# Binder Mutations Against a Phage-Related Protein

The target is a phage-related protein.

Target sequence: MVEKFLYPCVITEDDGVFYVNFPDFEACFTDGDTLDEALYNAKEVLTAVLLDMAEHGEAFPKVGKPTPENGGMVVYVDVVKSYVLAKASNQSVKKTLTVPKWLNDMATEKGLNFSQLLQKAIREELQV

Starting binder sequence: SEKEAALAEFLRLQAKQATIRIGYAIQKISDAAAEGDEKYLEEVTKKEMKRIKKRFKQLEGQTERLLAQ

The two are predicted to dock like this:
């Protein structure tokens, strides 16, 4: 069974910007130019705050039930608990990989960081 | 004390949030700069600065409420 953090955020629109606040947290917020961007950023910022709290051994906030005021939209955002706890351990693991020579040579000439690209791709696949 | 620990945690989270928000702004401004349209860059920069200012006012209010407890 995959356990998840589940916290509500309140989304308000002002001057074409979608503002996101997580009322159960003292300082957890983001925004976006579209609802889709705001929700993507909401998952990112909630994950970052939970990681910070886990790394510092802080208790996670109790989940509230916010009532939207003046047209606010309430959306529940989830984060995989095992991801937060595992990443908070802050350990790097070496992986040995092979890449086709033509692709390696092109990437190396452009100065690409293979580790950063790999991590980005993995995070996208895991939706974290 | 517990109050001092709670304040320290709050200020740390505020700093983290400010860093994240500034990072988003830098990314959007950098992307706009890459497009080469100077008027568009000015518009994106103004919009991002307004977003940052709104969040700083929010954080200021939250800090004042915590200190009043």
């Amino acid at each position: 069974m995959v356990e998840k953090f589940l916290y509500p955020c309140v989304i308000t629109e002002d001057d074409g910007v979608f503002y996101v606040n997580f009322p159960d947290f003292e300082a957890c917020f983001t925004d976006g130019d579209t609802l889709d961007e705001a929700l993507y950023n909401a998952k990112e910022v909630l994950t970052a705050v939970l990681l910070d709290m886990a790394e510092h051994g802080e208790a996670f906030p109790k989940v509230g039930k916010p009532t939207p005021e003046n047209g606010g939209m309430v959306v529940y955002v989830d984060v995989v608990k095992s991801y937060v706890l595992a990443k908070a351990s802050n350990q790097s693991v070496k992986k040995t990989l092979t890449v086709p020579k033509w692709l390696n040579d092109m990437a190396t000439e452009k100065g690409l960081n293979f580790s950063q690209l790999l991590q980005k791709a993995i995070r996208e696949e895991l939706q974290v | 004390s517990e109050k001092e620990a709670a304040l320290a945690e709050f200020l740390r989270l505020q700093a983290k949030q400010a860093t994240i928000r500034i990072g988003y702004a830098i990314q959007k401004i950098s992307d706009a700069a890459a497009e080469g349209d100077e008027k568009y860059l000015e518009e994106v920069t103004k919009k991002e600065m307004k977003r940052i200012k709104k969040r700083f006012k929010q954080l200021e209010g939250q800090t004042e409420r915590l200190l009043a407890q």

Every structure and binding outcome here comes from computation rather than experiment.

## Around the target's Phe29, Asp52 and Glu58

Trial 1. Assume R55E were introduced into the starting binder, the initial baseline. Is binding predicted to drop?

Prediction: Yes, it is predicted to drop. Binder Arg55, on helix 2, rests against target Phe29 and hydrogen-bonds to Asn21 and the backbones of Val20 and Thr30. The variant cannot be placed reliably. Glutamate probably suits this acidic surface poorly, being negative and unable to donate those bonds.

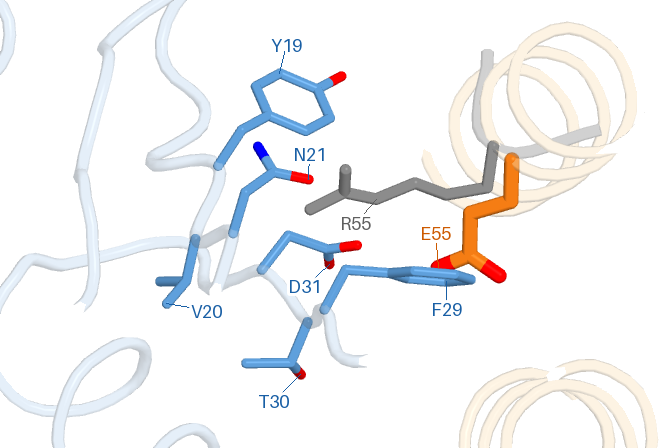
R55E near target Asn21, Phe29 and Thr30, overlaid on the earlier pose, with the old side chain gray, the new orange and target residues blue. The close-ups each come from a single predicted structure, whose polar contacts are dashed; some don't hold up in repeat predictions, and the text doesn't count them.

Trial 2. Assuming the E9R and R55M variant were built, would it be expected to bind better than the baseline?

Prediction: Probably not; they would be about even, so the baseline stays. Binder Arg9, on helix 1, removes a negative charge beside target Glu58. Binder Met55 gives up arginine's hydrogen bonds but still touches target Phe29. Gains and losses may cancel.

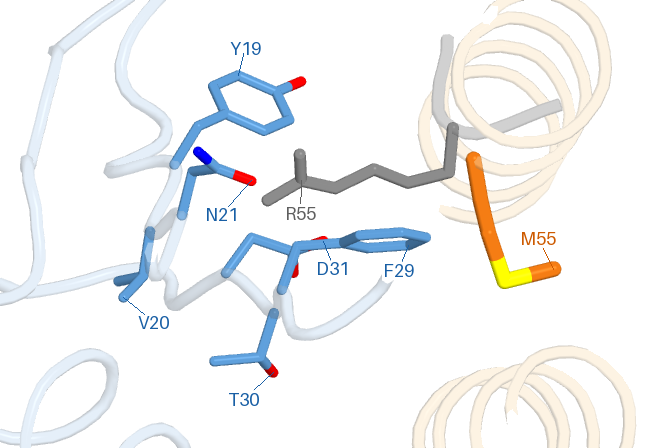
R55M beside target Val20, Asn21, Phe29 and Thr30.

Trial 3. Does K16T with Q62D weaken predicted binding?

Prediction: No, binding looks unaffected, and neither is kept. Binder Thr16 only grazes target Ala48 and Asp52, where lysine rests, and binder Asp62 loses glutamine's hydrogen bond to the target's Glu26 backbone. A new contact between binder Ile20 and target Val45 may compensate.

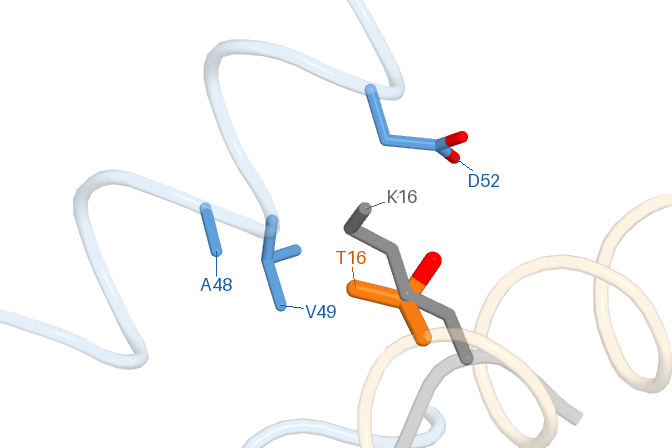
K16T beside target Ala48, Val49 and Asp52.

## The target's Glu26 loop and the region around Asp33

Trial 4. What is the predicted binding verdict on K28Q with Q62D?

Prediction: Unfavorable, with weaker binding. Binder Lys28 forms salt bridges with target Asp33 and Glu37, which neutral glutamine cannot replace, and the variant has no dependable pose. Since Q62D is tolerated alongside K16T, suspicion falls on K28Q, although it is not tested alone.

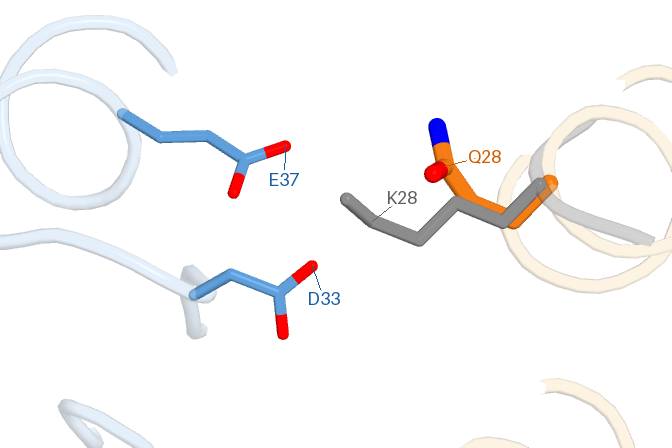
K28Q near target Asp33 and Glu37, overlaid on the earlier pose.

Trial 5. For predicted binding, is the F10L and L59M variant an upgrade or a downgrade?

Prediction: An upgrade, and both mutations enter the baseline. Binder Leu10 still meets target Glu26, and binder Met59 still meets target Phe29. Flexible methionine may fit the aromatic ring better, but the unchanged partners do not explain the gain or show which mutation supplies it.

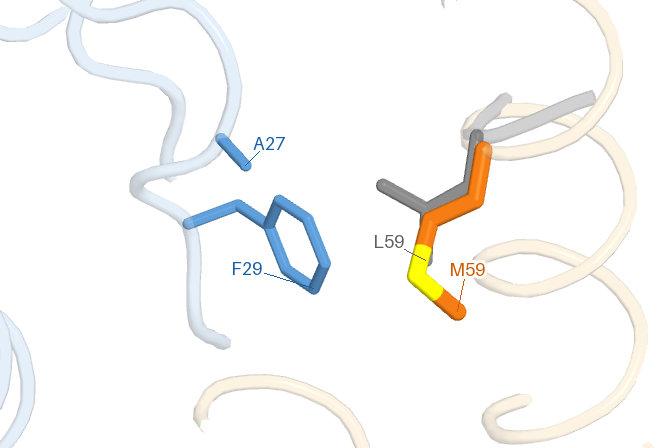
L59M beside target Ala27 and Phe29.

## The target's strands and adjoining helix

Trial 6. Is R12L with Q17Y a predicted upgrade over the baseline?

Prediction: No, it is a large downgrade, with no trustworthy pose. Binder Arg12 forms salt bridges with target Asp52 and Glu58 and leans on His56. Binder Gln17 lies against target Ala27, Cys28 and Phe29. Leucine cannot pair with the acids, and tyrosine may be too bulky for its site.

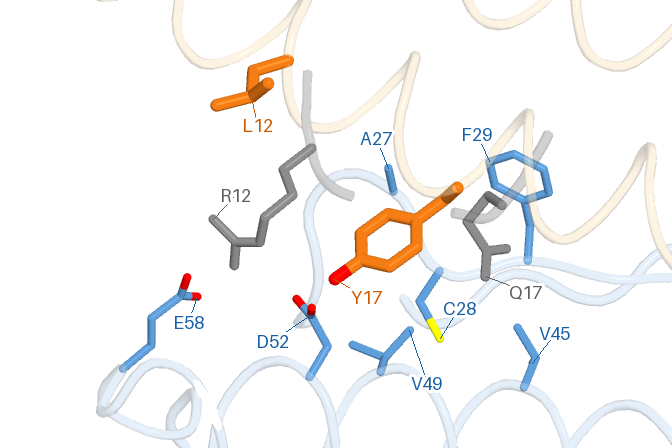
Q17Y and R12L with target Cys28, Phe29, Asp52 and Glu58.

Trial 7. Assume Q58L were introduced. Is binding predicted to drop?

Prediction: Yes, it is predicted to drop sharply. Binder Gln58 hydrogen-bonds to target Asn21, while the leucine variant finds no convincing placement. Leucine is similar in size but lacks the amide, which suggests that this polar contact matters.

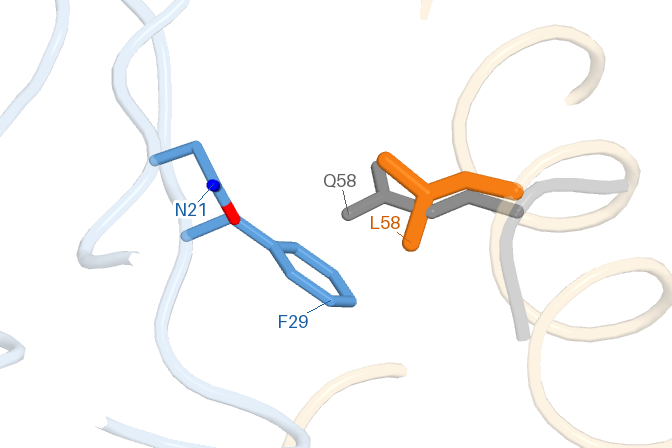
Q58L beside target Asn21 and Phe29.

Trial 8. Assuming the R12S and R21H variant were built, would it be expected to beat the baseline?

Prediction: Probably not; it would fall far short, and its pose is uncertain. Binder Arg12 pairs with target Asp52 and Glu58, and binder Arg21 with target Asp31. Serine and mostly neutral histidine likely lack the reach and charge for those salt bridges.

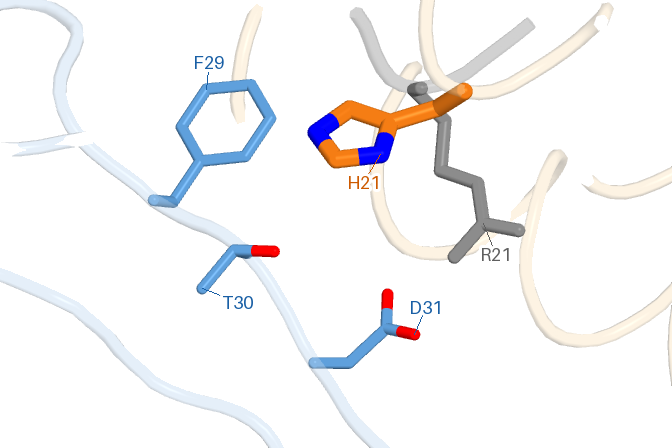
R21H beside target Phe29, Thr30 and Asp31.

Trial 9. Does Q17I weaken predicted binding?

Prediction: No, it strengthens it greatly and joins the baseline. Binder Gln17 touches target Ala27, Cys28 and Phe29 and hydrogen-bonds to the Phe29 backbone. Isoleucine gives up that bond and Ala27 but reaches target Val45 and Val49, while binder Ile20 also gains Val45. This largely hydrophobic patch appears to reward a compact, branched side chain more than a hydrogen bond.

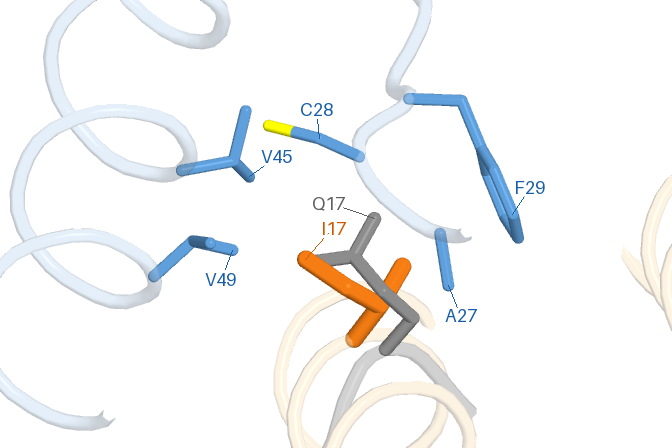
Q17I among target Cys28, Phe29, Val45 and Val49.

Trial 10. What is the predicted binding verdict on K54R with R55N?

Prediction: Unfavorable, with much weaker binding and a shifted pose. Binder Arg54 trades lysine's contacts with target Asp14 and Tyr19 for Val17, Asp31 and Asp33. Binder Asn55 loses arginine's hydrogen bonds and hardly reaches target Phe29. The new salt bridges apparently cannot make up for the disturbed fit.

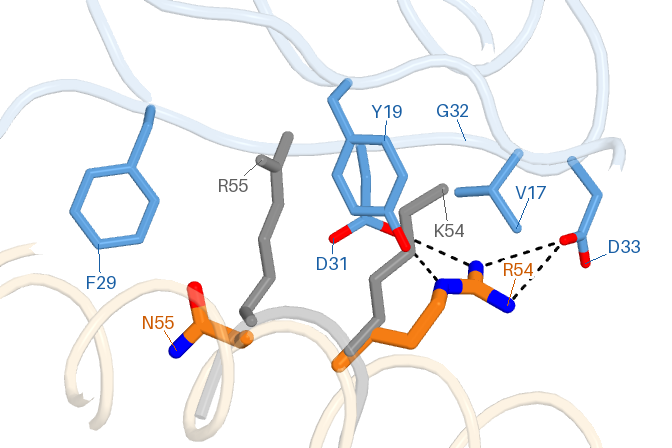
R55N and K54R near target Tyr19, Phe29, Asp31 and Asp33, with the old binder overlaid on the new pose.

## The target's helix face and the surface around Phe29

Trial 11. For predicted binding, is the K16I and Y24R variant an upgrade or a downgrade?

Prediction: Neither; it is a sideways move, and the baseline stands. Binder Arg24 replaces tyrosine's hydrogen bond to target Glu44 with a salt bridge and hydrogen-bonds to Asn41. Binder Ile16 keeps target Asp52 but loses Ala48, and binder Ile17 loses target Val49, possibly offsetting the polar gains.

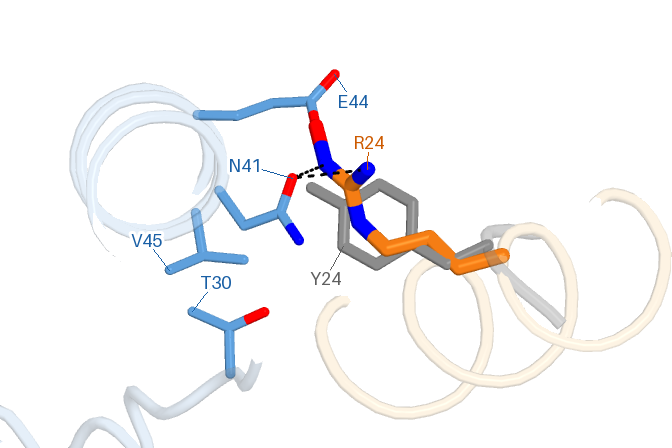
Y24R beside target Asn41 and Glu44.

Trial 12. Is K16I with R55M a predicted upgrade over the baseline?

Prediction: Yes, it is an upgrade, and both are carried forward. Binder Ile16 touches target Asp52, and binder Met55 lies on target Phe29 without arginine's hydrogen bonds. Binder Tyr24 gains a hydrogen bond to target Asn41, and binder Gln62 gains contact with target Ala27, perhaps reflecting better overall seating. Each mutation also appears in a pair that changes little, so neither earns sole credit.

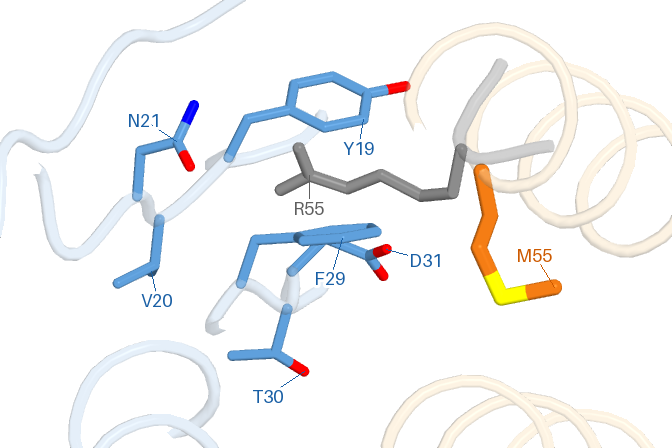
R55M near target Tyr19, Asn21 and Phe29.

Trial 13. Assume I20M were introduced. Is binding predicted to drop?

Prediction: No, it is predicted to stay level, and isoleucine remains. Binder Met20 touches target Glu44 and Ala48 as well as isoleucine's partner Val45, but binder Tyr24 loses its bond to target Asn41. Wider contact seems to bring no net benefit.

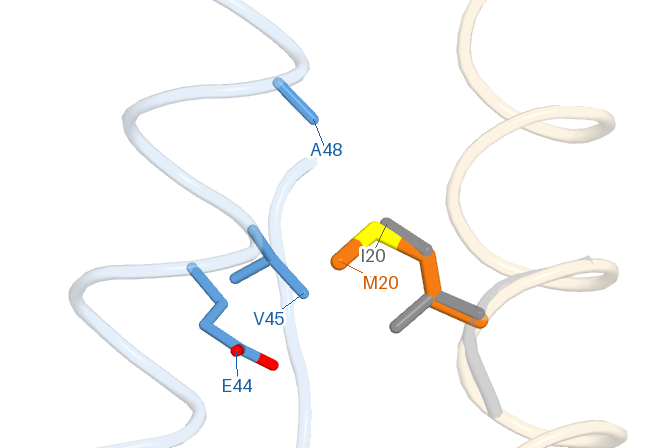
I20M against target Glu44, Val45 and Ala48.

Trial 14. Assuming the I20L and Q62L variant were built, would it be expected to beat the baseline?

Prediction: Probably not; it would fall far short. Binder Leu20 loses steady contact with target Val45. Binder Leu62 keeps target Ala27 but cannot hydrogen-bond to the Glu26 backbone. Binder Ile17 also parts from target Cys28 and Val45, suggesting that the disturbance reaches the hydrophobic center.

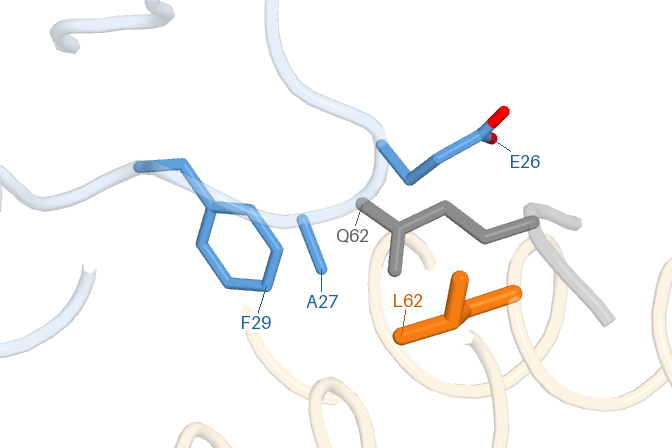
Q62L beside target Glu26, Ala27 and Phe29.

Trial 15. Does Y24R with Q58H weaken predicted binding?

Prediction: Yes, it does. Binder Arg24 keeps tyrosine's target partners, Asn41 and Glu44, and adds a hydrogen bond to Thr30. Binder His58 still touches target Phe29 but loses the bond to Asn21. That loss is the likelier cause, given the Q58L result.

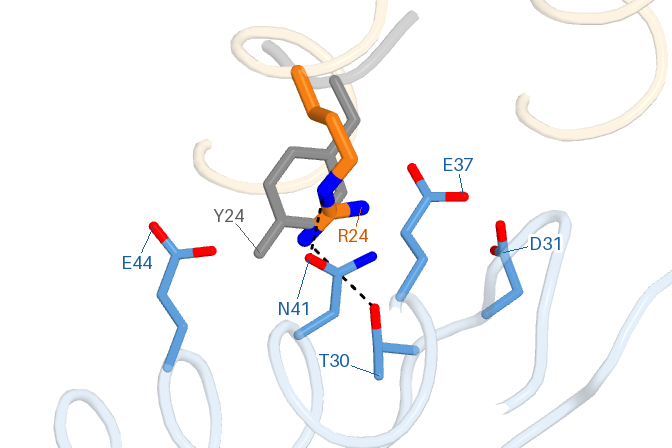
Y24R near target Thr30, Asn41 and Glu44.

## The acidic rim and neighboring contacts

Trial 16. What is the predicted binding verdict on L10R with Y24A?

Prediction: Unfavorable, with far weaker binding. Binder Arg10 adds a salt bridge to target Glu26, but binder Ala24 loses tyrosine's hold on target Asn41 and Glu44. Removing the ring and its hydroxyl probably costs more than the new charge pair returns.

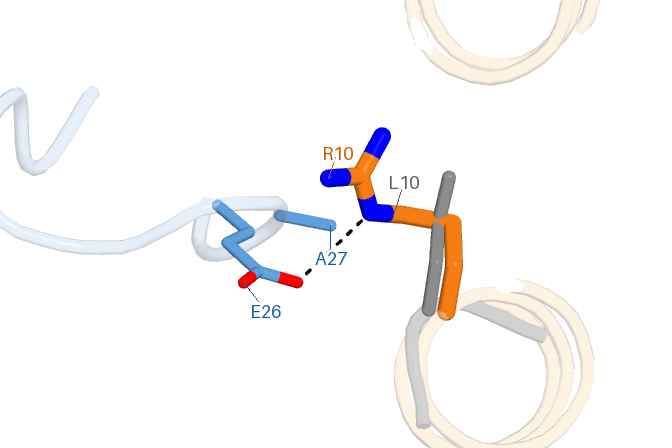
L10R beside target Glu26 and Ala27.

Trial 17. For predicted binding, is the I20L and K54A variant an upgrade or a downgrade?

Prediction: A downgrade. Binder Leu20 keeps target Val45 this time, but binder Ala54 loses lysine's salt bridge to target Asp14 and its contact with Tyr19. Binder Gln62 also loses its hydrogen bond. The missing lysine is a plausible cause, though both variants containing I20L fall behind.

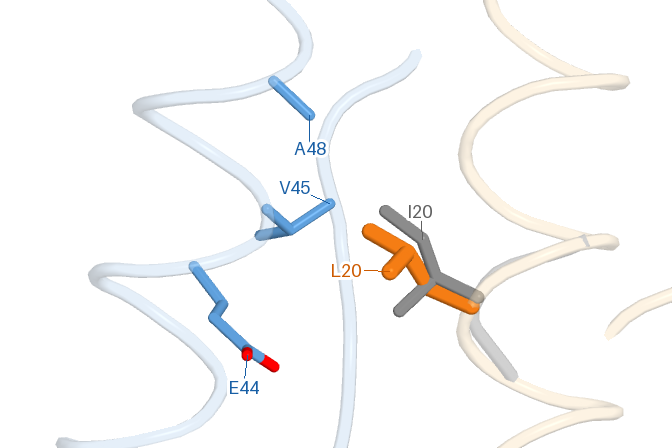
I20L beside target Glu44, Val45 and Ala48.

Trial 18. Is R12N with Q14M a predicted upgrade over the baseline?

Prediction: No, it is a steep downgrade. Binder Asn12 offers a hydrogen bond to target Asp52 in place of arginine's salt bridges to Asp52 and Glu58 and contact with His56. Binder position 14 only skims target Ala27 either way, so losing arginine probably dominates.

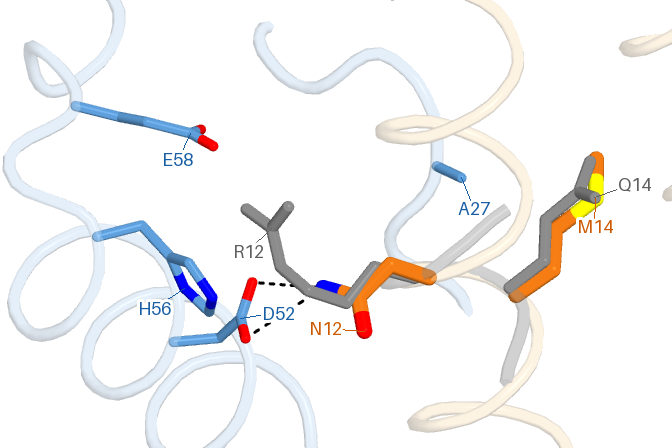
R12N and Q14M with target Ala27, Asp52, His56 and Glu58.

Trial 19. Assume L10F and K47F were introduced. Is binding predicted to drop?

Prediction: Yes, it is predicted to drop a long way. Binder Phe47 touches target Val17 but forfeits lysine's salt bridge to Asp33. Binder Phe10 keeps target Glu26 and adds Ala27, yet reverses part of an earlier favorable pair. Either change may contribute.

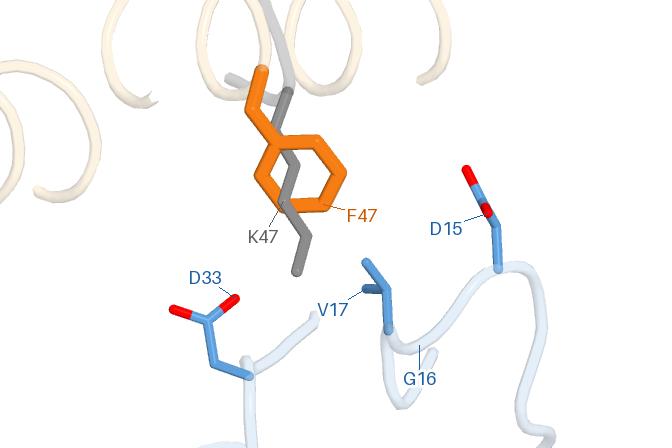
K47F near target Asp15, Val17 and Asp33.

## The whole interface

The best design overall comes from trial 12 and carries F10L, K16I, Q17I, R55M and L59M. It is predicted to bind far better than the start, and its interface is modelled with confidence.

Final binder sequence: SEKEAALAELLRLQAIIATIRIGYAIQKISDAAAEGDEKYLEEVTKKEMKRIKKMFKQMEGQTERLLAQ

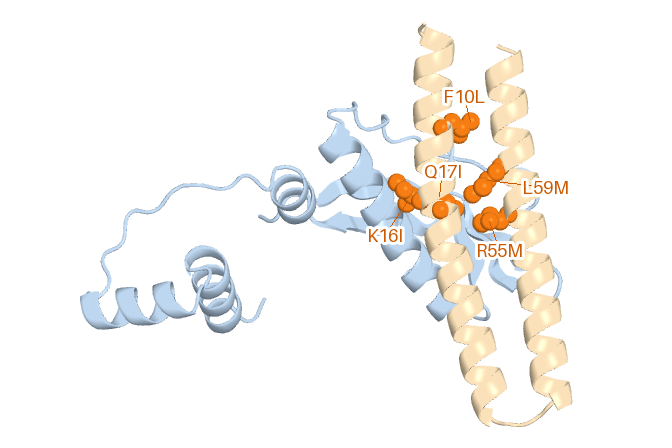
The final complex, with the target pale blue, the binder pale orange and side chains that differ from the start as orange spheres.

The predictions favor a hydrophobic center. Binder Ile17, against target Cys28, Phe29 and Val45, is the clearest single gain. Beside it, binder position 20 accepts isoleucine or methionine. The binder's Met55 and Met59 cover target Phe29, and its Leu10 and Ile16 add nonpolar contact, though these are supported only by paired mutations.

Around that center, the predictions favor hydrogen bonds from binder Gln58 to target Asn21, from binder Tyr24 to target Asn41 and Glu44, and, less certainly, from binder Gln62 to the target's Glu26 backbone. They also favor long, positive side chains facing the target's acids: the binder's Arg12, Arg21, Lys28, Lys47 and Lys54, again judged from pairs.

The binder changes to avoid are glutamate at position 55, leucine at 58, and combinations that strip away those salt bridges or cut Tyr24 down to alanine. Extra positive charge brings no predicted gain in the pairs tried, and hydrophobic side chains are favored where they leave the surrounding polar anchors intact.